User: The target is an ATP-binding protein from Nocardia cyriacigeorgica.

Target sequence: MDPGSESTSIAPAAVSLGLPAGPDAAATLQTIAETVAVTEAFGHDDVDAIGLVVNEMTTELVGSAEDEAVVHCEITSSASVVHVQLGAATRSVPGKGSHDLDWQIVYALAPSATVSSRPDSTGDGFWTQMQFRWDRGRCGTRGAHALREVTGAGKGFTSAA

Starting minibinder: MKTDEEKVRELLKEFDEVVEEYEEALERNPDMSLDEKYSYLRRMLYLIHNIKQLIRFGDISEELREEFRDLLDERIPIFVEFFEEVEEEEARQ

Backbone model:
Amino acid sequence: MDPGSESTSIAPAAVSLGLPAGPDAAATLQTIAETVAVTEAFGHDDVDAIGLVVNEMTTELVGSAEDEAVVHCEITSSASVVHVQLGAATRSVPGKGSHDLDWQIVYALAPSATVSSRPDSTGDGFWTQMQFRWDRGRCGTRGAHALREVTGAGKGFTSAA
Amino acid sequence: MKTDEEKVRELLKEFDEVVEEYEEALERNPDMSLDEKYSYLRRMLYLIHNIKQLIRFGDISEELREEFRDLLDERIPIFVEFFEEVEEEEARQ
Repeated sequence: MDPGSESTSIAPAAVSLGLPAGPDAAATLQTIAETVAVTEAFGHDDVDAIGLVVNEMTTELVGSAEDEAVVHCEITSSASVVHVQLGAATRSVPGKGSHDLDWQIVYALAPSATVSSRPDSTGDGFWTQMQFRWDRGRCGTRGAHALREVTGAGKGFTSAA
Repeated sequence: MKTDEEKVRELLKEFDEVVEEYEEALERNPDMSLDEKYSYLRRMLYLIHNIKQLIRFGDISEELREEFRDLLDERIPIFVEFFEEVEEEEARQ
């Protein structure tokens, strides 16, 4: 239909969707995030960790969600990082009170994780957003990566065929 | 054939077994690699996650949900302490 879109049609891998805040939301978003990471060729351990963080965050968001809420999810990715952003209308602010143990898990796995809530326009609830970044190789390879940087720079591109 | 209640009890037992395996492995090899330590931690986290899913969404009475949540809450700090120890070790390297 529109020929002008062809010139820059290669976008960063981005997935944007909404789904009901119900019992299937966490598993569905976990699968989608894992698929995005696999498509970017992240290692098996990174893919598993990304999926688990997404599932934990979605579970907490759904637990605070208003009746009939939609969980909005945006995942962007590159060869080096996956970024996940979730949002939903909630009746309370997640991560307060008796649920702080669950947030300890999320924060331990993904220190970049944040959650924020602002009162919605009606004043009866909140708009809650959550996000995290996951760098390639974060799971179990940071020390090895640092050592490789000392030794790995000399090869160039001679055998990339 | 397994009910959701039976699954939760099985996963709680499996979490305890993984913790025991980790502690025994650490005693036998104090120089265990970070990769191997993270492998144990990932198994623990996967179990915590699955238990939470069953408690929230499973066909389980509300009375049992509270009991199972309490049992899970006893275990989460164990995982967090192990994870923080490994993260501190990694930061020193």

Model: Every structure and every effect on binding here is computed, a judgment drawn from a predicted interface rather than a measurement.

User: Does Lys52Val in the binder leave binding intact?

Model: No, it is predicted to impair binding. Lys52, on the binder's second helix, forms salt bridges with the target's Glu56 and Asp102. Valine is short and uncharged, and the variant has no reliable placement on the target, probably because both bridges become impossible. The starting sequence remains the working design.

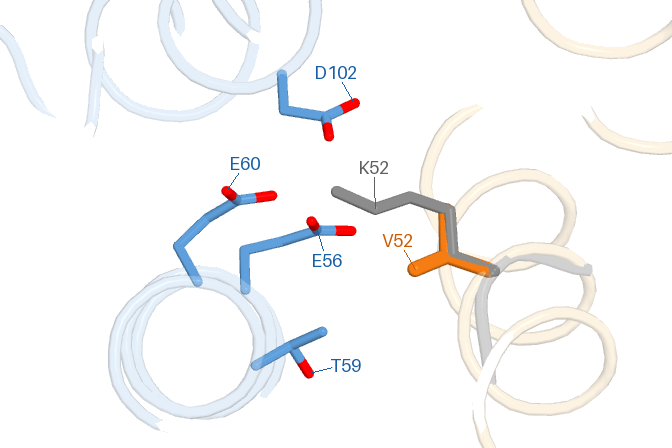
Lys52Val overlaid on the earlier pose, with the old side chain gray, the new one orange, and target residues including Glu56 and Asp102 blue. Only one of the repeated predictions is pictured each time, with dashes for its possible hydrogen bonds; the text follows the consensus of the predictions, so the two can differ.

User: Is Tyr38Thr likely to hurt the interaction?

Model: Yes, it is expected to hurt, and it is dropped. Tyr38 on helix 2 rests against Gly140 in a target loop. With threonine the binding mode becomes uncertain, perhaps because a small side chain cannot replace the ring's broad surface.

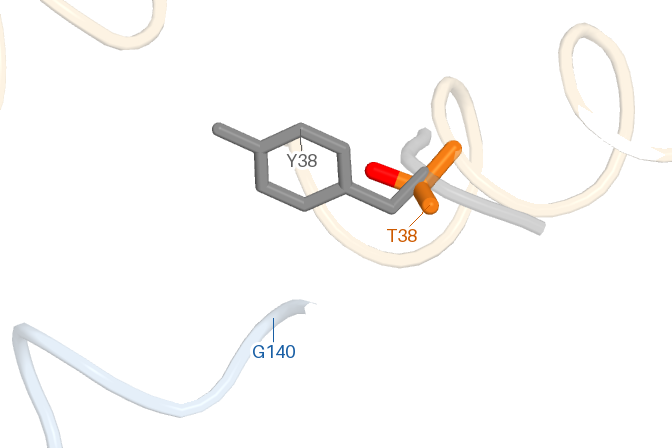
Tyr38Thr overlaid on the earlier pose, beside target Gly140.

User: Is the Arg56Lys version a better binder than the working design?

Model: No, it is a poorer binder in the predictions, so arginine stays. Arg56 on helix 2 lies against target Thr59, while the lysine variant finds no convincing pose. Both are positive, which suggests that arginine's reach or flat guanidinium group matters.

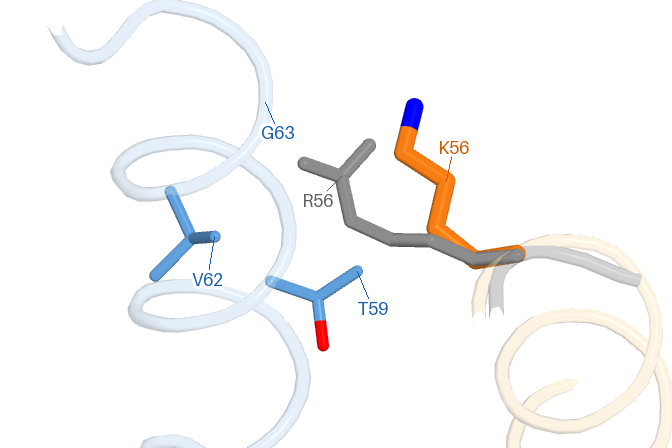
Arg56Lys overlaid on the earlier pose, near target Thr59, Val62 and Gly63.

User: Do Val80Leu and Phe83His together leave binding intact?

Model: Yes, and they greatly improve predicted binding, so both enter the working design. On helix 3, the longer Leu80 keeps valine's contact with target Ile105 and also reaches Gln104. His83 retains target Ala108 but gives up Leu109. The binder shifts, bringing its Tyr46 against target Leu52 and its His49 into a hydrogen bond with target Glu56. A better overall fit may be responsible, but neither mutation can be credited alone.

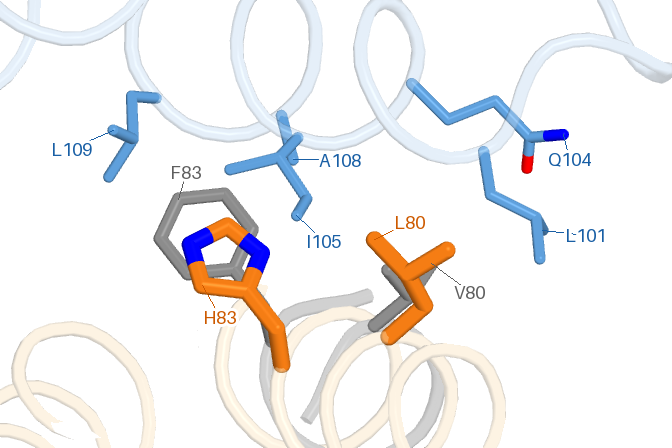
Val80Leu and Phe83His with target Gln104, Ile105, Ala108 and Leu109.

User: Is Glu90Asn likely to hurt the interaction?

Model: No, it is predicted to help, and it is kept. Glu90 on helix 3 only grazes target Thr141 and Arg142, and after a shift in pose, Asn90 just brushes that arginine. These faint contacts do not explain the gain.

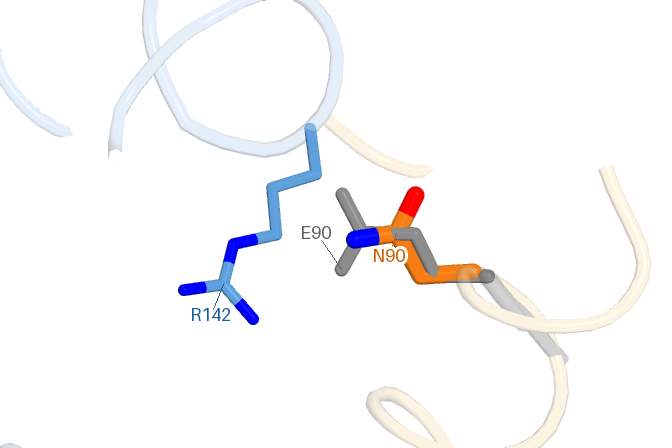
Glu90Asn near target Arg142, with the old binder overlaid on the new pose.

User: Is the version with Leu34Asp and Lys52Ile a better binder?

Model: No, its computed binding is far poorer, and both are discarded. Leu34 on helix 2 has no lasting target contact, whereas Lys52 bridges target Glu56 and Asp102. The variant cannot be placed with confidence. Losing those bridges is a plausible cause, though Asp34 may contribute.

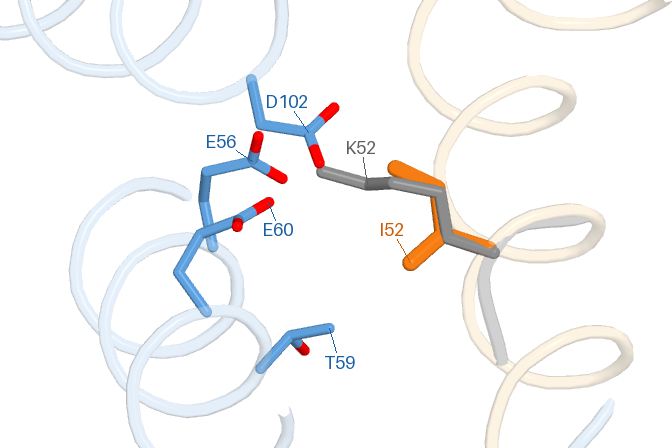
Lys52Ile overlaid on the earlier pose, near target Glu56 and Asp102.

User: Do Arg42Leu, Phe79Trp and Gln93Arg leave binding intact?

Model: Yes, and modelled binding improves greatly, so all three carry forward. On helix 2, Arg42 hardly meets the target, while Leu42 settles against its Asp45 and Asp48. On helix 3, Phe79 has no consistent contact, while the larger Trp79 reaches target Ile105 and Leu109, plausibly burying their hydrophobic surface. Binder loop position 93 makes no steady contact either way. The pose shifts, and binder Glu87 gains a salt bridge to target Arg138. This step does not separate the three contributions.

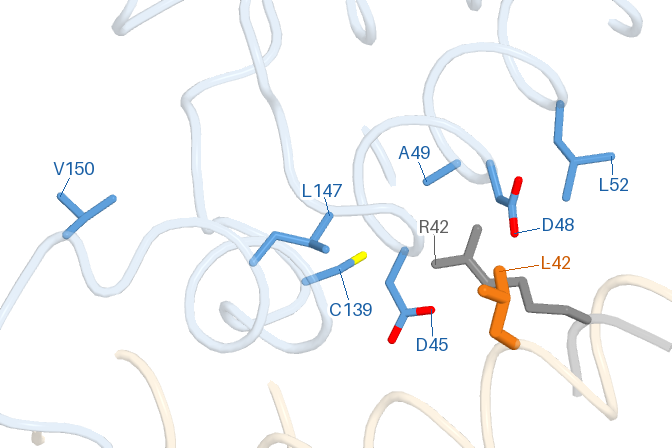
Arg42Leu with target Asp45, Asp48, Ala49 and Leu52.

User: Are Leu45Tyr and Tyr46Gln likely to hurt the interaction?

Model: Yes, they are expected to hurt, and neither is kept. On helix 2, Tyr45 adds target Ile105 to leucine's contacts with Leu52 and Leu109. Gln46 still touches target Leu52 but loses tyrosine's packing and hydrogen bond with Asp48. New hydrogen bonds form elsewhere to target Asn55, yet they apparently cannot offset that loss, or possibly crowding at binder position 45.

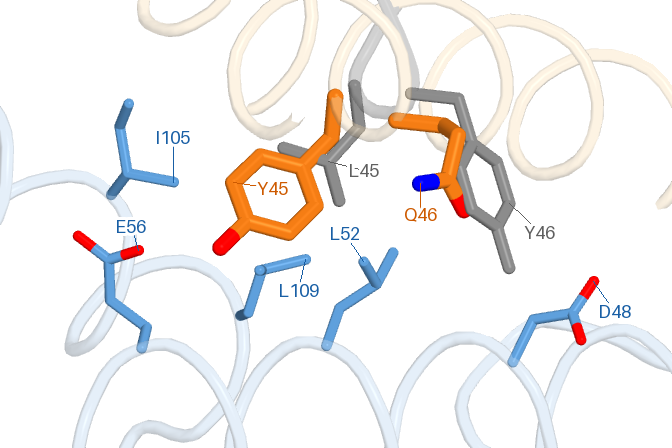
Leu45Tyr and Tyr46Gln with target Asp48, Leu52, Ile105 and Leu109.

User: Is the version with Arg69His and Glu87His a better binder than the working design?

Model: No, it is predicted to be much poorer, and it is set aside. On helix 3, Arg69 pairs with target Asp102 and Glu87 with target Arg138. His69 instead touches and hydrogen-bonds to target His99, while His87 scarcely reaches target Arg138. Histidine is mostly neutral, so losing both salt bridges is the likely cost, in unknown shares.

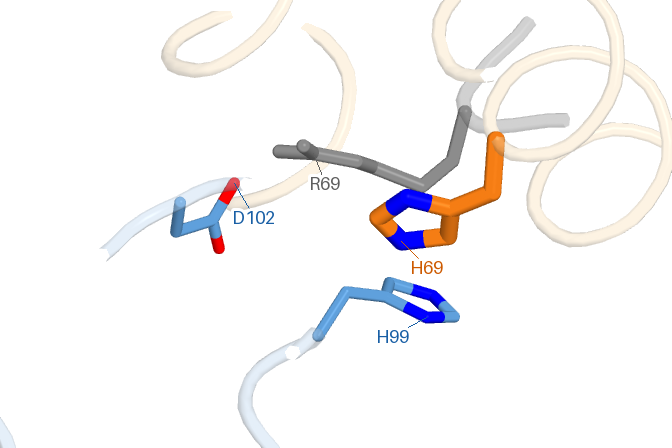
Arg69His with target His99 and Asp102.

User: Do Tyr38Phe and Leu45Val leave binding intact?

Model: Yes, and they improve computed binding, so both join the working design. Each keeps its predecessor's partners: Phe38 meets target Cys139, and Val45 meets target Leu52 and Leu109. Binder Tyr46 gains hydrogen bonds to target Gln30 and the Asp48 backbone, and binder His49 gains one to target Glu56, although Leu80 leaves target Ile105. The smaller side chains may let helix 2 seat better, but their effects are not separated.

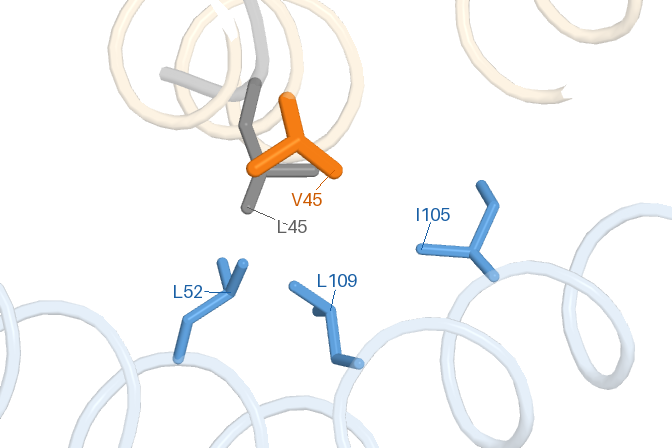
Leu45Val with target Leu52, Ile105 and Leu109.

User: Is Trp79Ile likely to hurt the interaction?

Model: Yes, it is predicted to hurt badly, so tryptophan stays. Trp79 spans target Ile105, Ala108 and Leu109, whereas isoleucine reaches only Ile105. The pose moves, and binder Val45 also loses target Leu109. Since isoleucine is hydrophobic too, this patch seems to need the breadth of the indole ring.

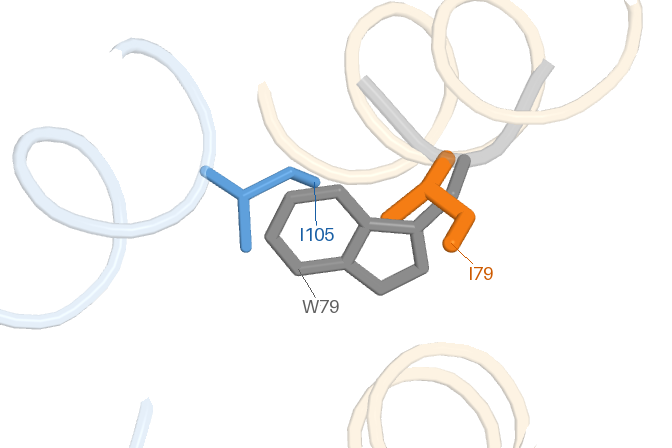
Trp79Ile beside target Ile105, with the old binder overlaid on the new pose.

User: Is the version with Phe38Glu and Lys52Asn a better binder?

Model: No, it is modelled as a poorer binder and is not kept. Glu38 holds on to target Cys139 and adds a hydrogen bond to the Gly140 backbone and a salt bridge to Arg142. Asn52, however, trades lysine's salt bridges for a hydrogen bond to target Asp102, and binder Arg69 loses its bridge to that residue. The losses at the acidic patch probably outweigh the gains at the loop.

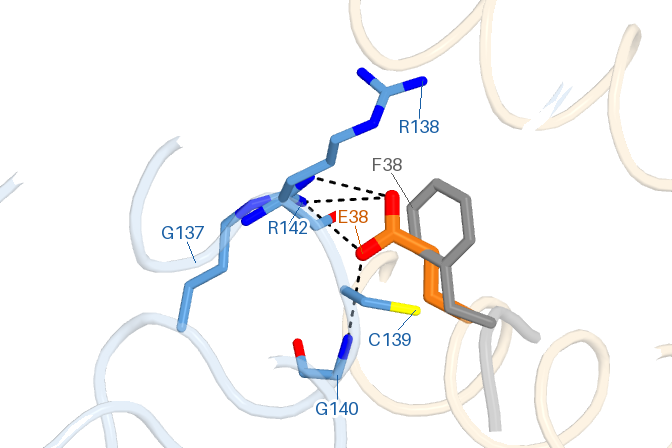
Phe38Glu with target Cys139, Gly140 and Arg142.

User: Do Asp35Leu, Ser39Tyr and Leu42Ile leave binding intact?

Model: No, they severely impair predicted binding, and the working design stands. Along helix 2, Asp35 hydrogen-bonds to target Thr141, Ser39 hydrogen-bonds to target Arg142, and Leu42 sits against target Asp45 and Ala49. No dependable pose emerges for the variant. Leucine's side chain cannot hydrogen-bond, tyrosine is much bulkier than serine, and isoleucine branches nearer the backbone, so any of the three could be responsible.

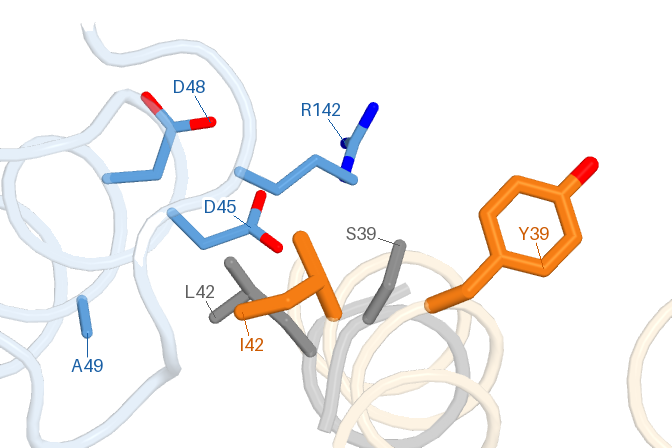
Leu42Ile and Ser39Tyr overlaid on the earlier pose, near target Asp45, Ala49 and Arg142.

User: Are Phe38Met and Trp79Phe likely to hurt the interaction?

Model: Yes, a large loss is expected, and both are dropped. Met38 preserves the contact with target Cys139, but Phe79 merely skims target Ile105, where tryptophan covers Ile105, Ala108 and Leu109. Binder hydrogen bonds to target Gln30 and Asn55 also disappear. Given Trp79Ile, the smaller ring is the likelier cause, though methionine is not cleared.

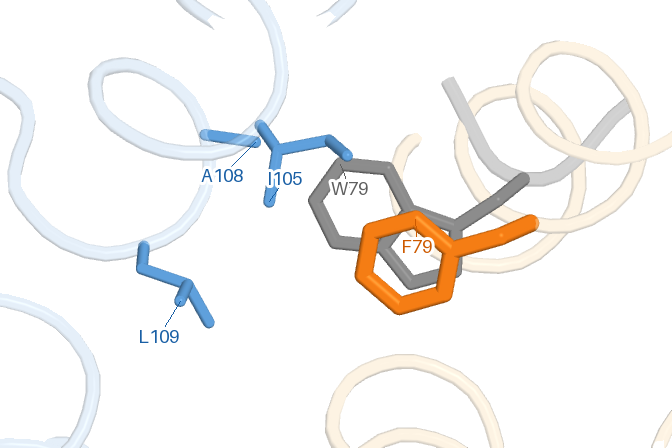
Trp79Phe with target Ile105, Ala108 and Leu109.

User: Is the Lys52Tyr version a better binder than the working design?

Model: No, it is computed to be far poorer, so lysine stays. Tyr52 lies against target Leu101, Asp102 and Ile105 and hydrogen-bonds to the Leu101 backbone, but lysine's salt bridges are gone. In the shifted pose, binder Arg69 loses its bridge to target Asp102, and binder Asp73 and Ile76 lose target Leu101 and Ile105, respectively. Extra packing appears to be no substitute for positive charge here.

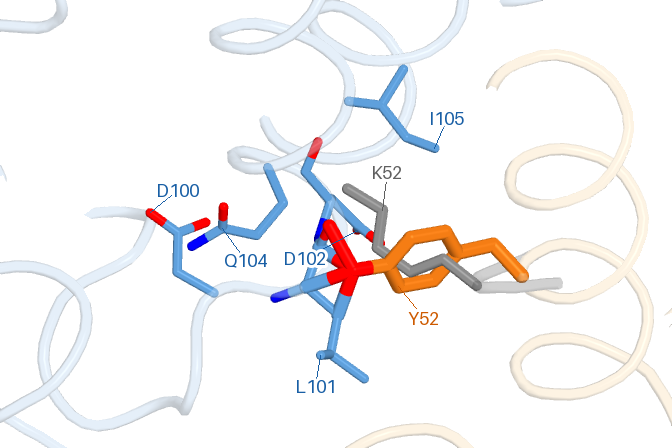
Lys52Tyr near target Leu101, Asp102 and Ile105, with the old binder overlaid on the new pose.

User: Do Leu42Val, His49Ser and Lys52Gln leave binding intact?

Model: No, they sharply impair modelled binding, and none is kept. Leu42 contacts target Asp45 and Ala49, His49 lies across target Leu52, Asn55 and Glu56, and Lys52 bridges target Glu56 and Asp102. The variant has no trustworthy pose. Losing lysine's charge fits the other results at that position, but the two shortened side chains may matter too.

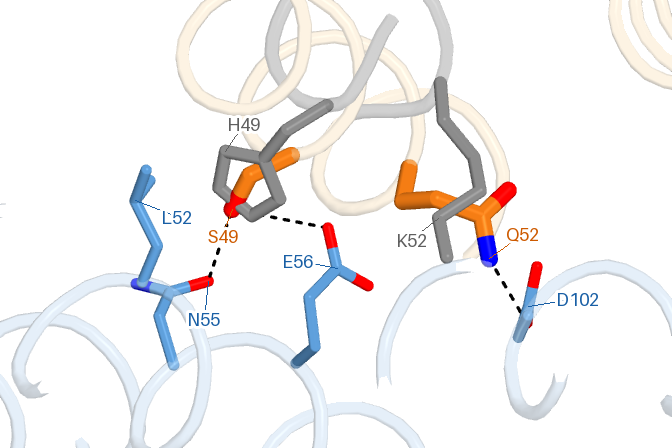
His49Ser and Lys52Gln with target Leu52, Asn55, Glu56 and Asp102.

User: Which design comes out best?

Model: The working design carrying Tyr38Phe, Arg42Leu, Leu45Val, Phe79Trp, Val80Leu, Phe83His, Glu90Asn and Gln93Arg. It is predicted to bind far better than the start, with a confidently modelled interface.

Final sequence: MKTDEEKVRELLKEFDEVVEEYEEALERNPDMSLDEKFSYLLRMVYLIHNIKQLIRFGDISEELREEFRDLLDERIPIWLEFHEEVEEENARR

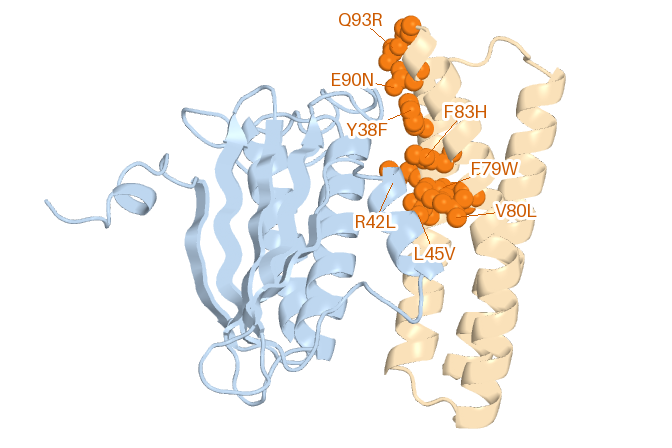
The final complex, with the target pale blue, the binder pale orange, and side chains that differ from the start as orange spheres.

User: What does this target want from a binder?

Model: The predictions favor positive charge at the target's acidic patch: binder Lys52 between target Glu56 and Asp102, supported by binder Arg69. They also favor a broad aromatic, Trp79, across target Ile105, Ala108 and Leu109, and arginine at binder position 56, near target Thr59 and Glu60. Single mutations support Lys52, Arg56 and Trp79, as well as the unexplained preference for Asn90.

The evidence from combined mutations is less direct. On binder helix 2, it favors nonpolar Phe38, Leu42 and a compact Val45, with hydrogen bonding from Asp35, Ser39, Tyr46 and His49. On helix 3, it favors Leu80 and His83 for packing and an acidic Glu87 opposite target Arg138.

The predictions argue against neutral residues at binder position 52, smaller ones at 79, lysine at 56 and threonine at 38, and against giving up the salt bridges to target Asp102 for new packing or hydrogen bonds.